The target was an AraC family transcriptional regulator from Rhodobacterales, possibly a single domain of it: MLDVSPRSLQRLLMEQGTTFSRIVERSRRQSAFQLLVREDLSVTEVAEKLGYSDPSNFGRAFRKWTGQSPNRWRKRRCDKRKV

The starting binder was a nanobody, numbered sequentially along its chain: DVQLQESGGGSVQAGGSLTLSCTASGLDSGFYDLGWYRQAPGKERELIATILFNGKIKYKDSVQGRFIITRDNTGDNTKSTVTLQMNRLKPEDTAVYYCNTEDIRNGKETWGQGTRVTVSS

In silico complex, binder last:
Amino acid sequence: MLDVSPRSLQRLLMEQGTTFSRIVERSRRQSAFQLLVREDLSVTEVAEKLGYSDPSNFGRAFRKWTGQSPNRWRKRRCDKRKV
Amino acid sequence: DVQLQESGGGSVQAGGSLTLSCTASGLDSGFYDLGWYRQAPGKERELIATILFNGKIKYKDSVQGRFIITRDNTGDNTKSTVTLQMNRLKPEDTAVYYCNTEDIRNGKETWGQGTRVTVSS
Repeated sequence: MLDVSPRSLQRLLMEQGTTFSRIVERSRRQSAFQLLVREDLSVTEVAEKLGYSDPSNFGRAFRKWTGQSPNRWRKRRCDKRKV
Repeated sequence: DVQLQESGGGSVQAGGSLTLSCTASGLDSGFYDLGWYRQAPGKERELIATILFNGKIKYKDSVQGRFIITRDNTGDNTKSTVTLQMNRLKPEDTAVYYCNTEDIRNGKETWGQGTRVTVSS
């Protein structure tokens, strides 16, 4: 007789959800860098392309990933690679 | 951890050529800028050539047209060889040349120990 406790099942479902969330977040992070180096896109437009309903939510996520706001990160990239 | 190994420096007469090589290992993502800096005696270290994480190449004006930066595409994705071909060398190119990587996510840099280039007139 197979017997799966409710707590064991709940844990498995949470782990799968966490894994999917991590894949989505990693994809957004990778795309954020590629989009932010484009000169023709504002930070607001980048946030929209990444699926954020509010640019401030993108800003908070980006600071969590990098320690910097999108604008400061973009400025650092421009200043450092000016030759 | 990124590790850099530089080679190829030396002495050459003005008008000559040298090729610098830098093997970078421990690259665990596709988001690194690669580059060459140099520091002449009494001057600040300066970026002279770079391959950005998106593939774009930039040169400082003083070396544009004389230096060629390339990346070796034959290695696996955990190693990369970056080459700087230096042509028509001038005495003002005399400097210690440094290979550099920057993780673009957090700005962490790794530096080679430097290789000396001396150009005599």

Every structure and binding outcome here came from prediction, and none was measured.

The first round swapped G to R at position 107, in CDR3, which greatly weakened the predicted association. The glycine had only grazed the target's R76, and the variant gave no reliable pose. A long cation was probably unwelcome beside that arginine, so the starting design stood.

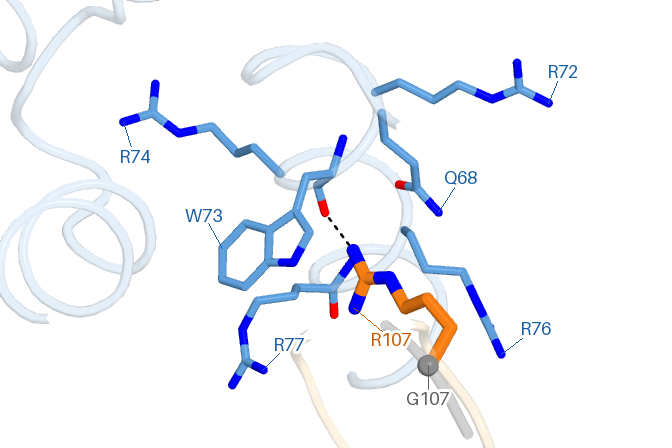
G to R at position 107 near target W73, R76 and R77, with the old side chain gray, the new one orange and target residues blue. Only one of the repeated predictions is pictured each time, with dashes for its possible hydrogen bonds; only those that persist from model to model count as bonds in the text.

Predicted affinity was essentially unaltered by D to E at position 33, in CDR1. Glutamate kept the aspartate's salt bridges to target R77 and R81, though not its packing against R81. Either acid apparently served, and the aspartate stayed.

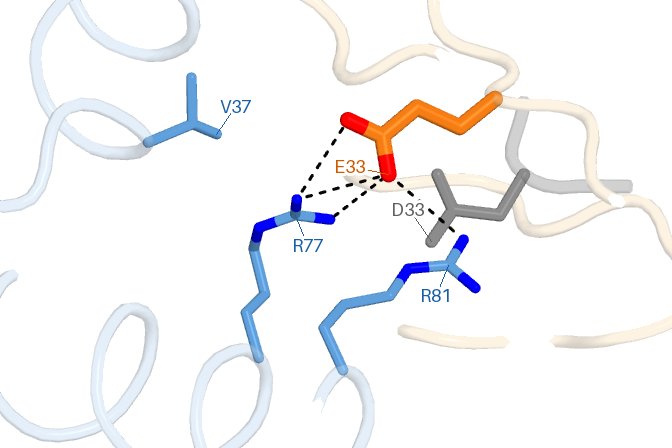
D to E at position 33, with target R77 and R81.

Next came L to I at position 52, Y to R at position 59 and I to E at position 104. Together they seemed to strongly disfavor the modelled complex, leaving no credible pose. I104 had lain against target F33, W73 and R77, a largely aromatic pocket where a carboxylate might fit badly, but the two CDR2 swaps could also have contributed.

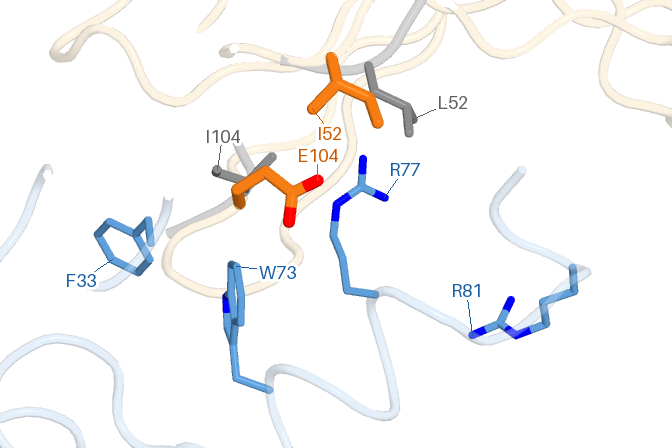
I to E at position 104 and L to I at position 52, with target F33, W73, R77 and R81.

By the model's reckoning, S to W at position 29 made a stronger binder than the starting design. The serine had no lasting contact, whereas tryptophan made a backbone hydrogen bond to target R26. The binder's D28 and F31 also engaged R26, while its D33 let go of R81. The bulky ring may have settled CDR1 against that helix, and this became the best design so far.

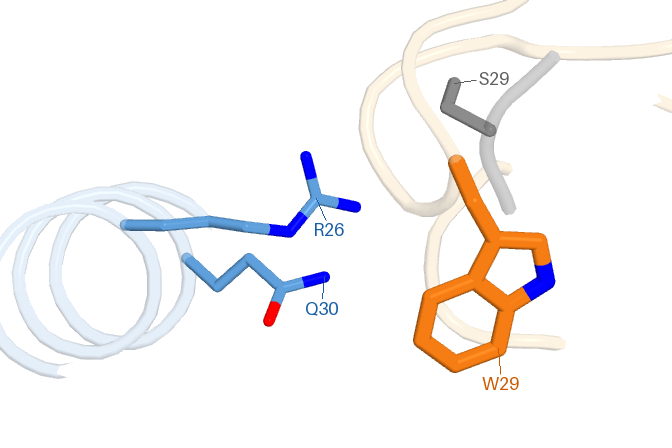
S to W at position 29, with target R26 and Q30.

With G to Y at position 30, predicted binding deteriorated. The glycine had skimmed target R26 and Q30. Tyrosine rested against Q30, but the binder's W29 lost its hydrogen bond to R26, and salt bridges shifted elsewhere. The loop may have needed glycine's flexibility, and the swap was dropped.

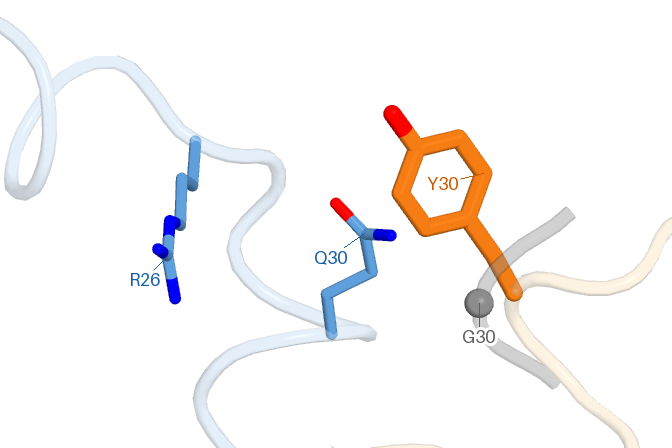
G to Y at position 30, with target R26 and Q30.

Relative to the best design so far, D to V at position 28 weakened the computed association. Valine could not replace the aspartate's salt bridge to target R26, and the neighboring W29 lost its hydrogen bond too. New CDR3 contacts evidently did not compensate.

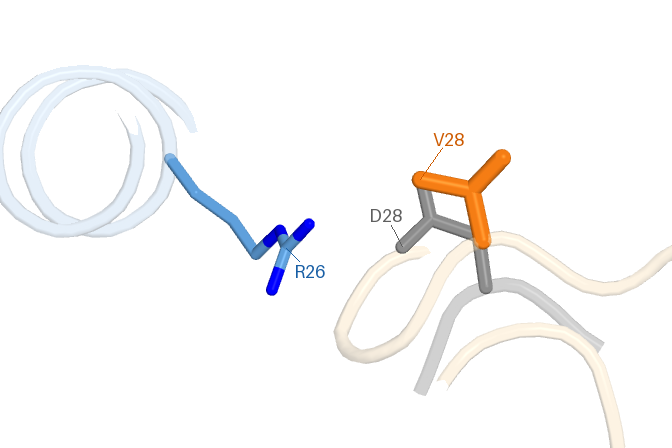
D to V at position 28, with target R26.

Predicted affinity was also compromised by N to P at position 54, in CDR2. Both residues merely brushed target V37, yet the binder's D28, W29 and F31 all lost contacts with target R26. Proline's rigid backbone may have shifted how the whole nanobody sat.

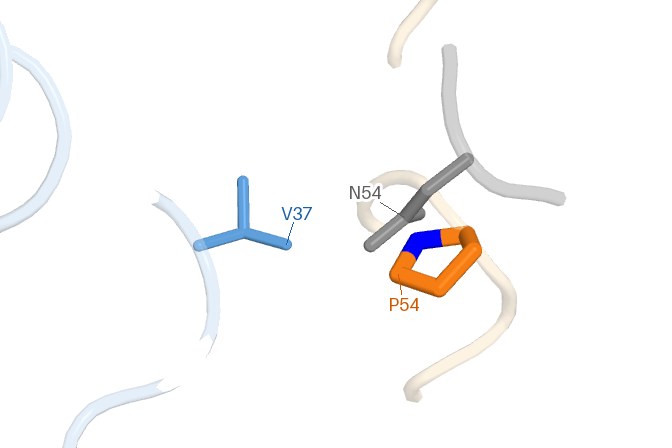
N to P at position 54, with target V37.

Swapping F to L at position 31 seemed to leave complex formation about the same in the model. Phenylalanine had spanned target R26, R29, Q30 and F33, while leucine reached only F33. The contacts did not explain why this cost so little, and F31 was retained.

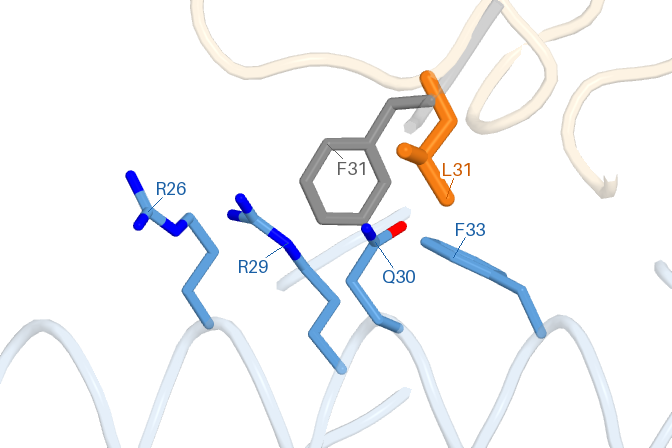
F to L at position 31, with target R26, R29, Q30 and F33.

Combining N to H at position 100, I to V at position 104 and G to K at position 107 gave a far weaker predicted binder, with no dependable pose. Lysine again put a positive charge beside target R76, echoing the first round, although these CDR3 swaps were not tested apart.

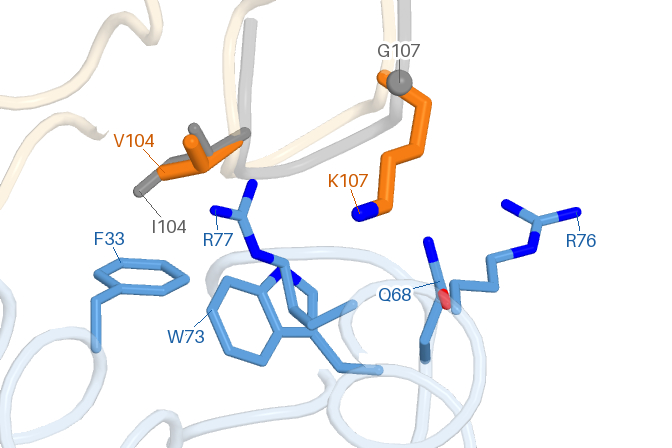
I to V at position 104 and G to K at position 107, with target F33, W73, R76 and R77.

The tenth round brought N to D at position 54, I to V at position 104 and R to S at position 105, and predicted binding improved. D54 gained a salt bridge to target R81, and V104 kept isoleucine's packing and its backbone hydrogen bonds to target W73 and R76. Where arginine had leaned on target F33, S105 met T66 and made a backbone hydrogen bond to R76. In CDR1, W29 now reached target R22 and I23, while D28 lost its salt bridge.

Adding an acid and removing a base plausibly suited this positively charged surface, though no single swap could be credited. All three were carried forward.

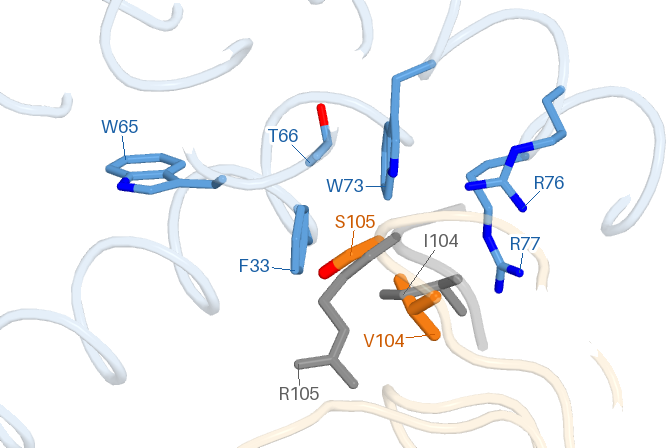
I to V at position 104 and R to S at position 105, with target F33, T66, W73 and R76.

Against that design, W to Q at position 29, V to D at position 104 and S to L at position 105 sharply weakened the predicted association. No trustworthy pose remained. The set removed the CDR1 ring and again placed an acid against target F33 and W73, either of which could have hurt.

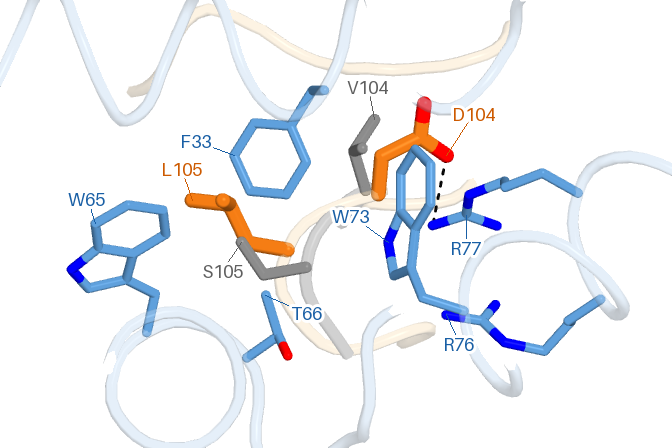
V to D at position 104 and S to L at position 105, with target F33, T66, W73 and R76.

Computed affinity was severely compromised by D to N at position 33. The aspartate had been pairing with target R77 and K80, whereas the similarly shaped but neutral asparagine only lay against R81. The binder's D54 also lost its salt bridge. Since glutamate had been tolerated earlier, the charge was probably what mattered.

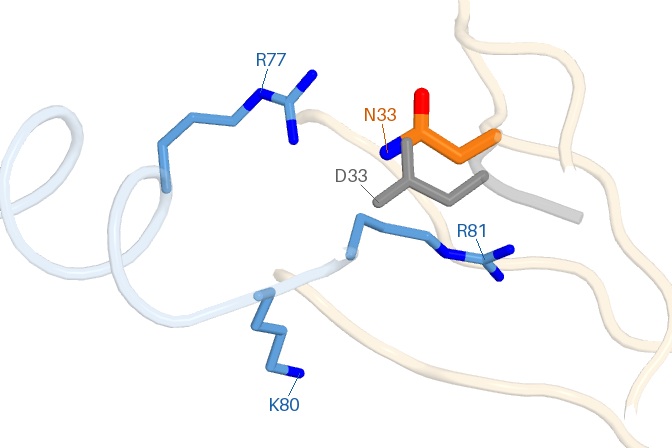
D to N at position 33, with target R77, K80 and R81.

Swapping G to Y at position 107 seemed to disfavor the modelled complex. Unlike glycine, tyrosine packed against target W73 and R76 and hydrogen bonded to the target's backbone, but the binder's E102 lost its salt bridges to R76 and R77. With arginine also faring badly here, bulk itself may have been a problem, beyond charge.

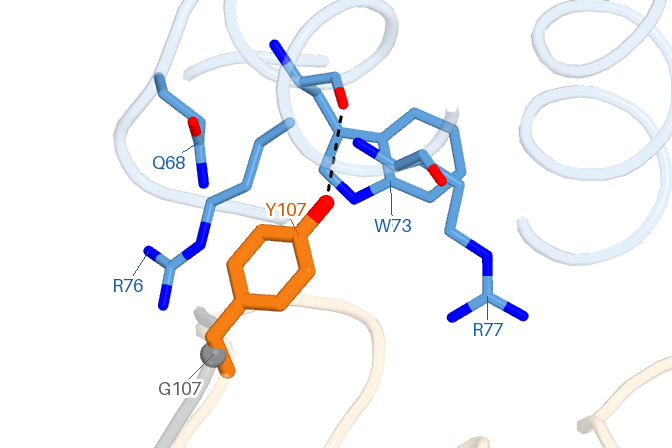
G to Y at position 107, with target W73, R76 and R77.

The model judged the variant with L to M at position 52 a stronger binder than the best design so far, and it took over. Leucine had touched only target R81, while methionine covered K80 as well, its flexible chain presumably fitting along their aliphatic stems. The binder's framework N77 also came to rest on target R26.

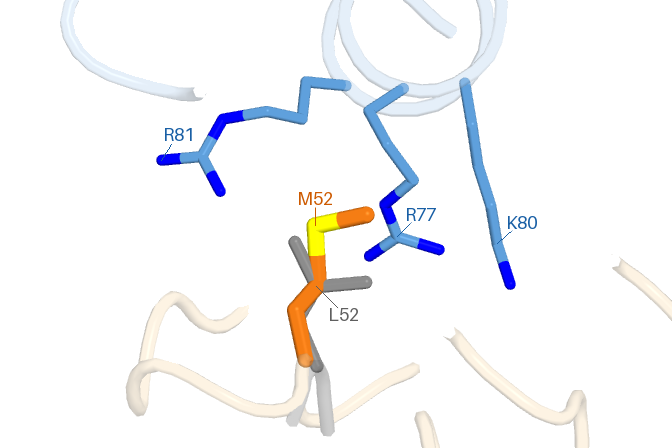
L to M at position 52, with target K80 and R81.

For F to I at position 53, predicted binding deteriorated badly. The ring had covered target F33, Q34 and V37, and isoleucine held only F33. The binder's W29 also came away from target R22 and I23, suggesting that this CDR2 aromatic helped seat CDR1.

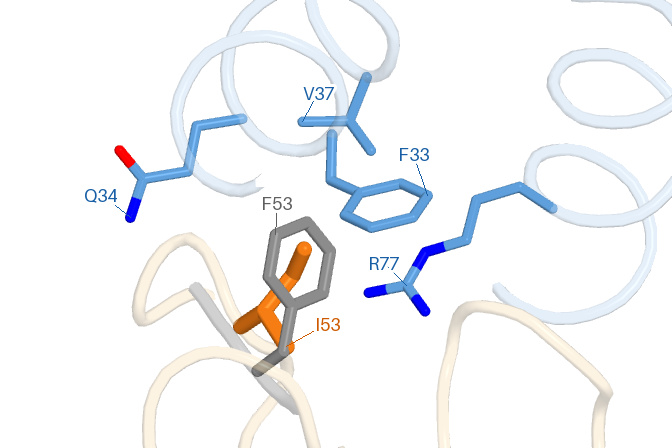
F to I at position 53, with target F33, Q34 and V37.

Together, W to Q at position 29, M to D at position 52 and D to W at position 54 weakened the predicted association. Q29 kept a backbone hydrogen bond to target R26 but none of tryptophan's packing, and D52 gave up methionine's hold on K80 and R81. W54 traded a salt bridge for packing on target Q30, F33 and Q34, apparently displacing the binder's F53. The cost could not be pinned on one swap.

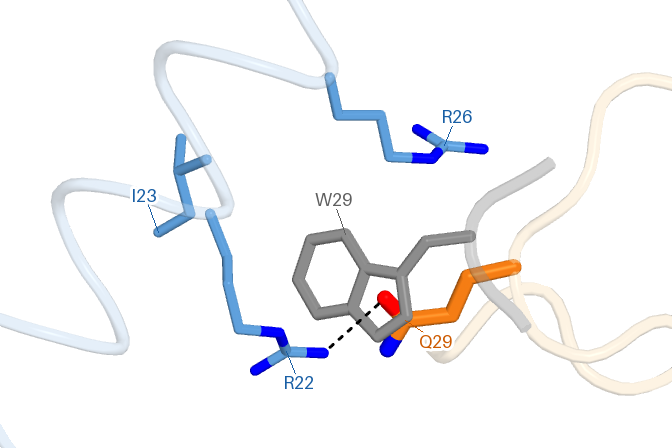
W to Q at position 29, with target R22, I23 and R26.

Modelled affinity was about unaltered by N to T at position 106. Both side chains sat at the fringe of target T66 and R76, so little was probably at stake. The asparagine was kept.

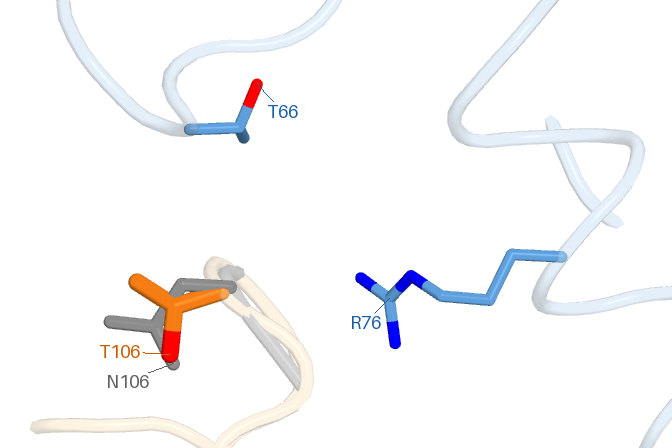
N to T at position 106, with target T66 and R76.

The combination of F to L at position 31, D to N at position 54 and S to A at position 105 seemed to strongly disfavor the predicted complex. L31 again touched only target F33, and N54 forfeited the salt bridge to R81. A105 kept the backbone bond to target R76 but shifted from T66 to F33. Leucine had been tolerated in an earlier design, so the lost charge was a reasonable suspect, though it was not isolated.

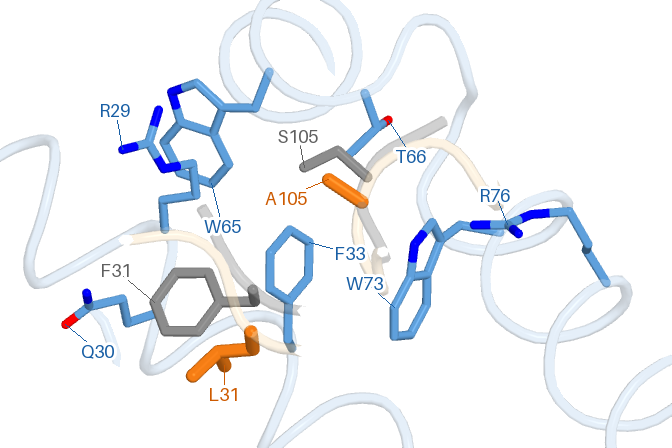
S to A at position 105 and F to L at position 31, with target Q30, F33, T66 and R76.

By the model's reckoning, F to P at position 31 made a weaker binder than the best design so far. Proline retained only the contact with target F33, and the binder's W29 slipped off R22 and I23. Leucine had shed the same position 31 contacts at little cost, so proline's backbone constraint may have been responsible.

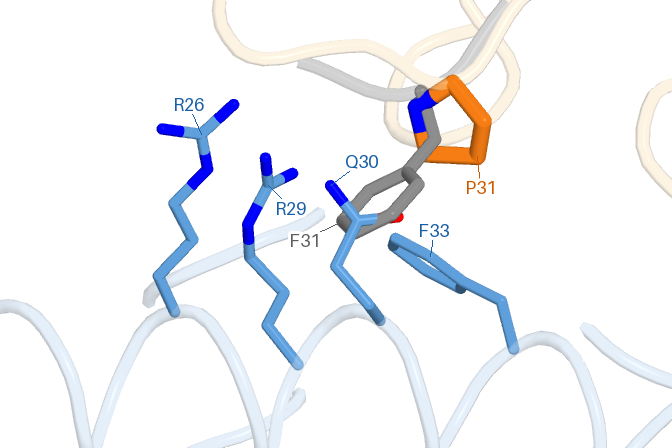
F to P at position 31, with target R26, R29, Q30 and F33.

The best design overall came from round fourteen and carried W29, M52, D54, V104 and S105. It was predicted to bind far better than the start, with a moderately confident interface: DVQLQESGGGSVQAGGSLTLSCTASGLDWGFYDLGWYRQAPGKERELIATIMFDGKIKYKDSVQGRFIITRDNTGDNTKSTVTLQMNRLKPEDTAVYYCNTEDVSNGKETWGQGTRVTVSS

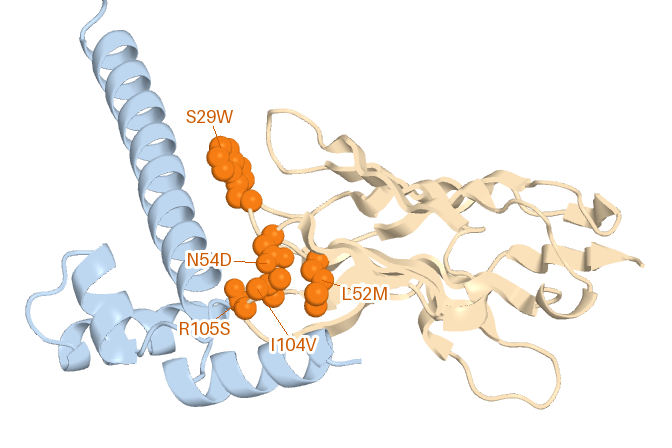
The final complex, with the target pale blue, the binder pale orange and side chains differing from the start as orange spheres.

The predictions favored a binder that met the target's basic stretch, R76, R77, K80 and R81, with acids. The clearest case was binder position 33, with D54 and E102 supplying further salt bridges and M52 lying along target K80 and R81. They also favored tryptophan at binder position 29 against target R22, I23 and R26, and phenylalanine at 53 over target F33, Q34 and V37. Position 31 accepted phenylalanine or, in one setting, leucine. The better designs held a branched hydrophobe at 104 against target F33 and W73, with a small serine beside it.

The predictions argued against neutralizing the binder's D33, shrinking its F53, replacing its glycines at 30 and 107 with large side chains, or putting proline at 31 or 54. Removing D28 hurt while it paired with target R26, and acids at 104 looked unfavorable, though they were only tried alongside other swaps.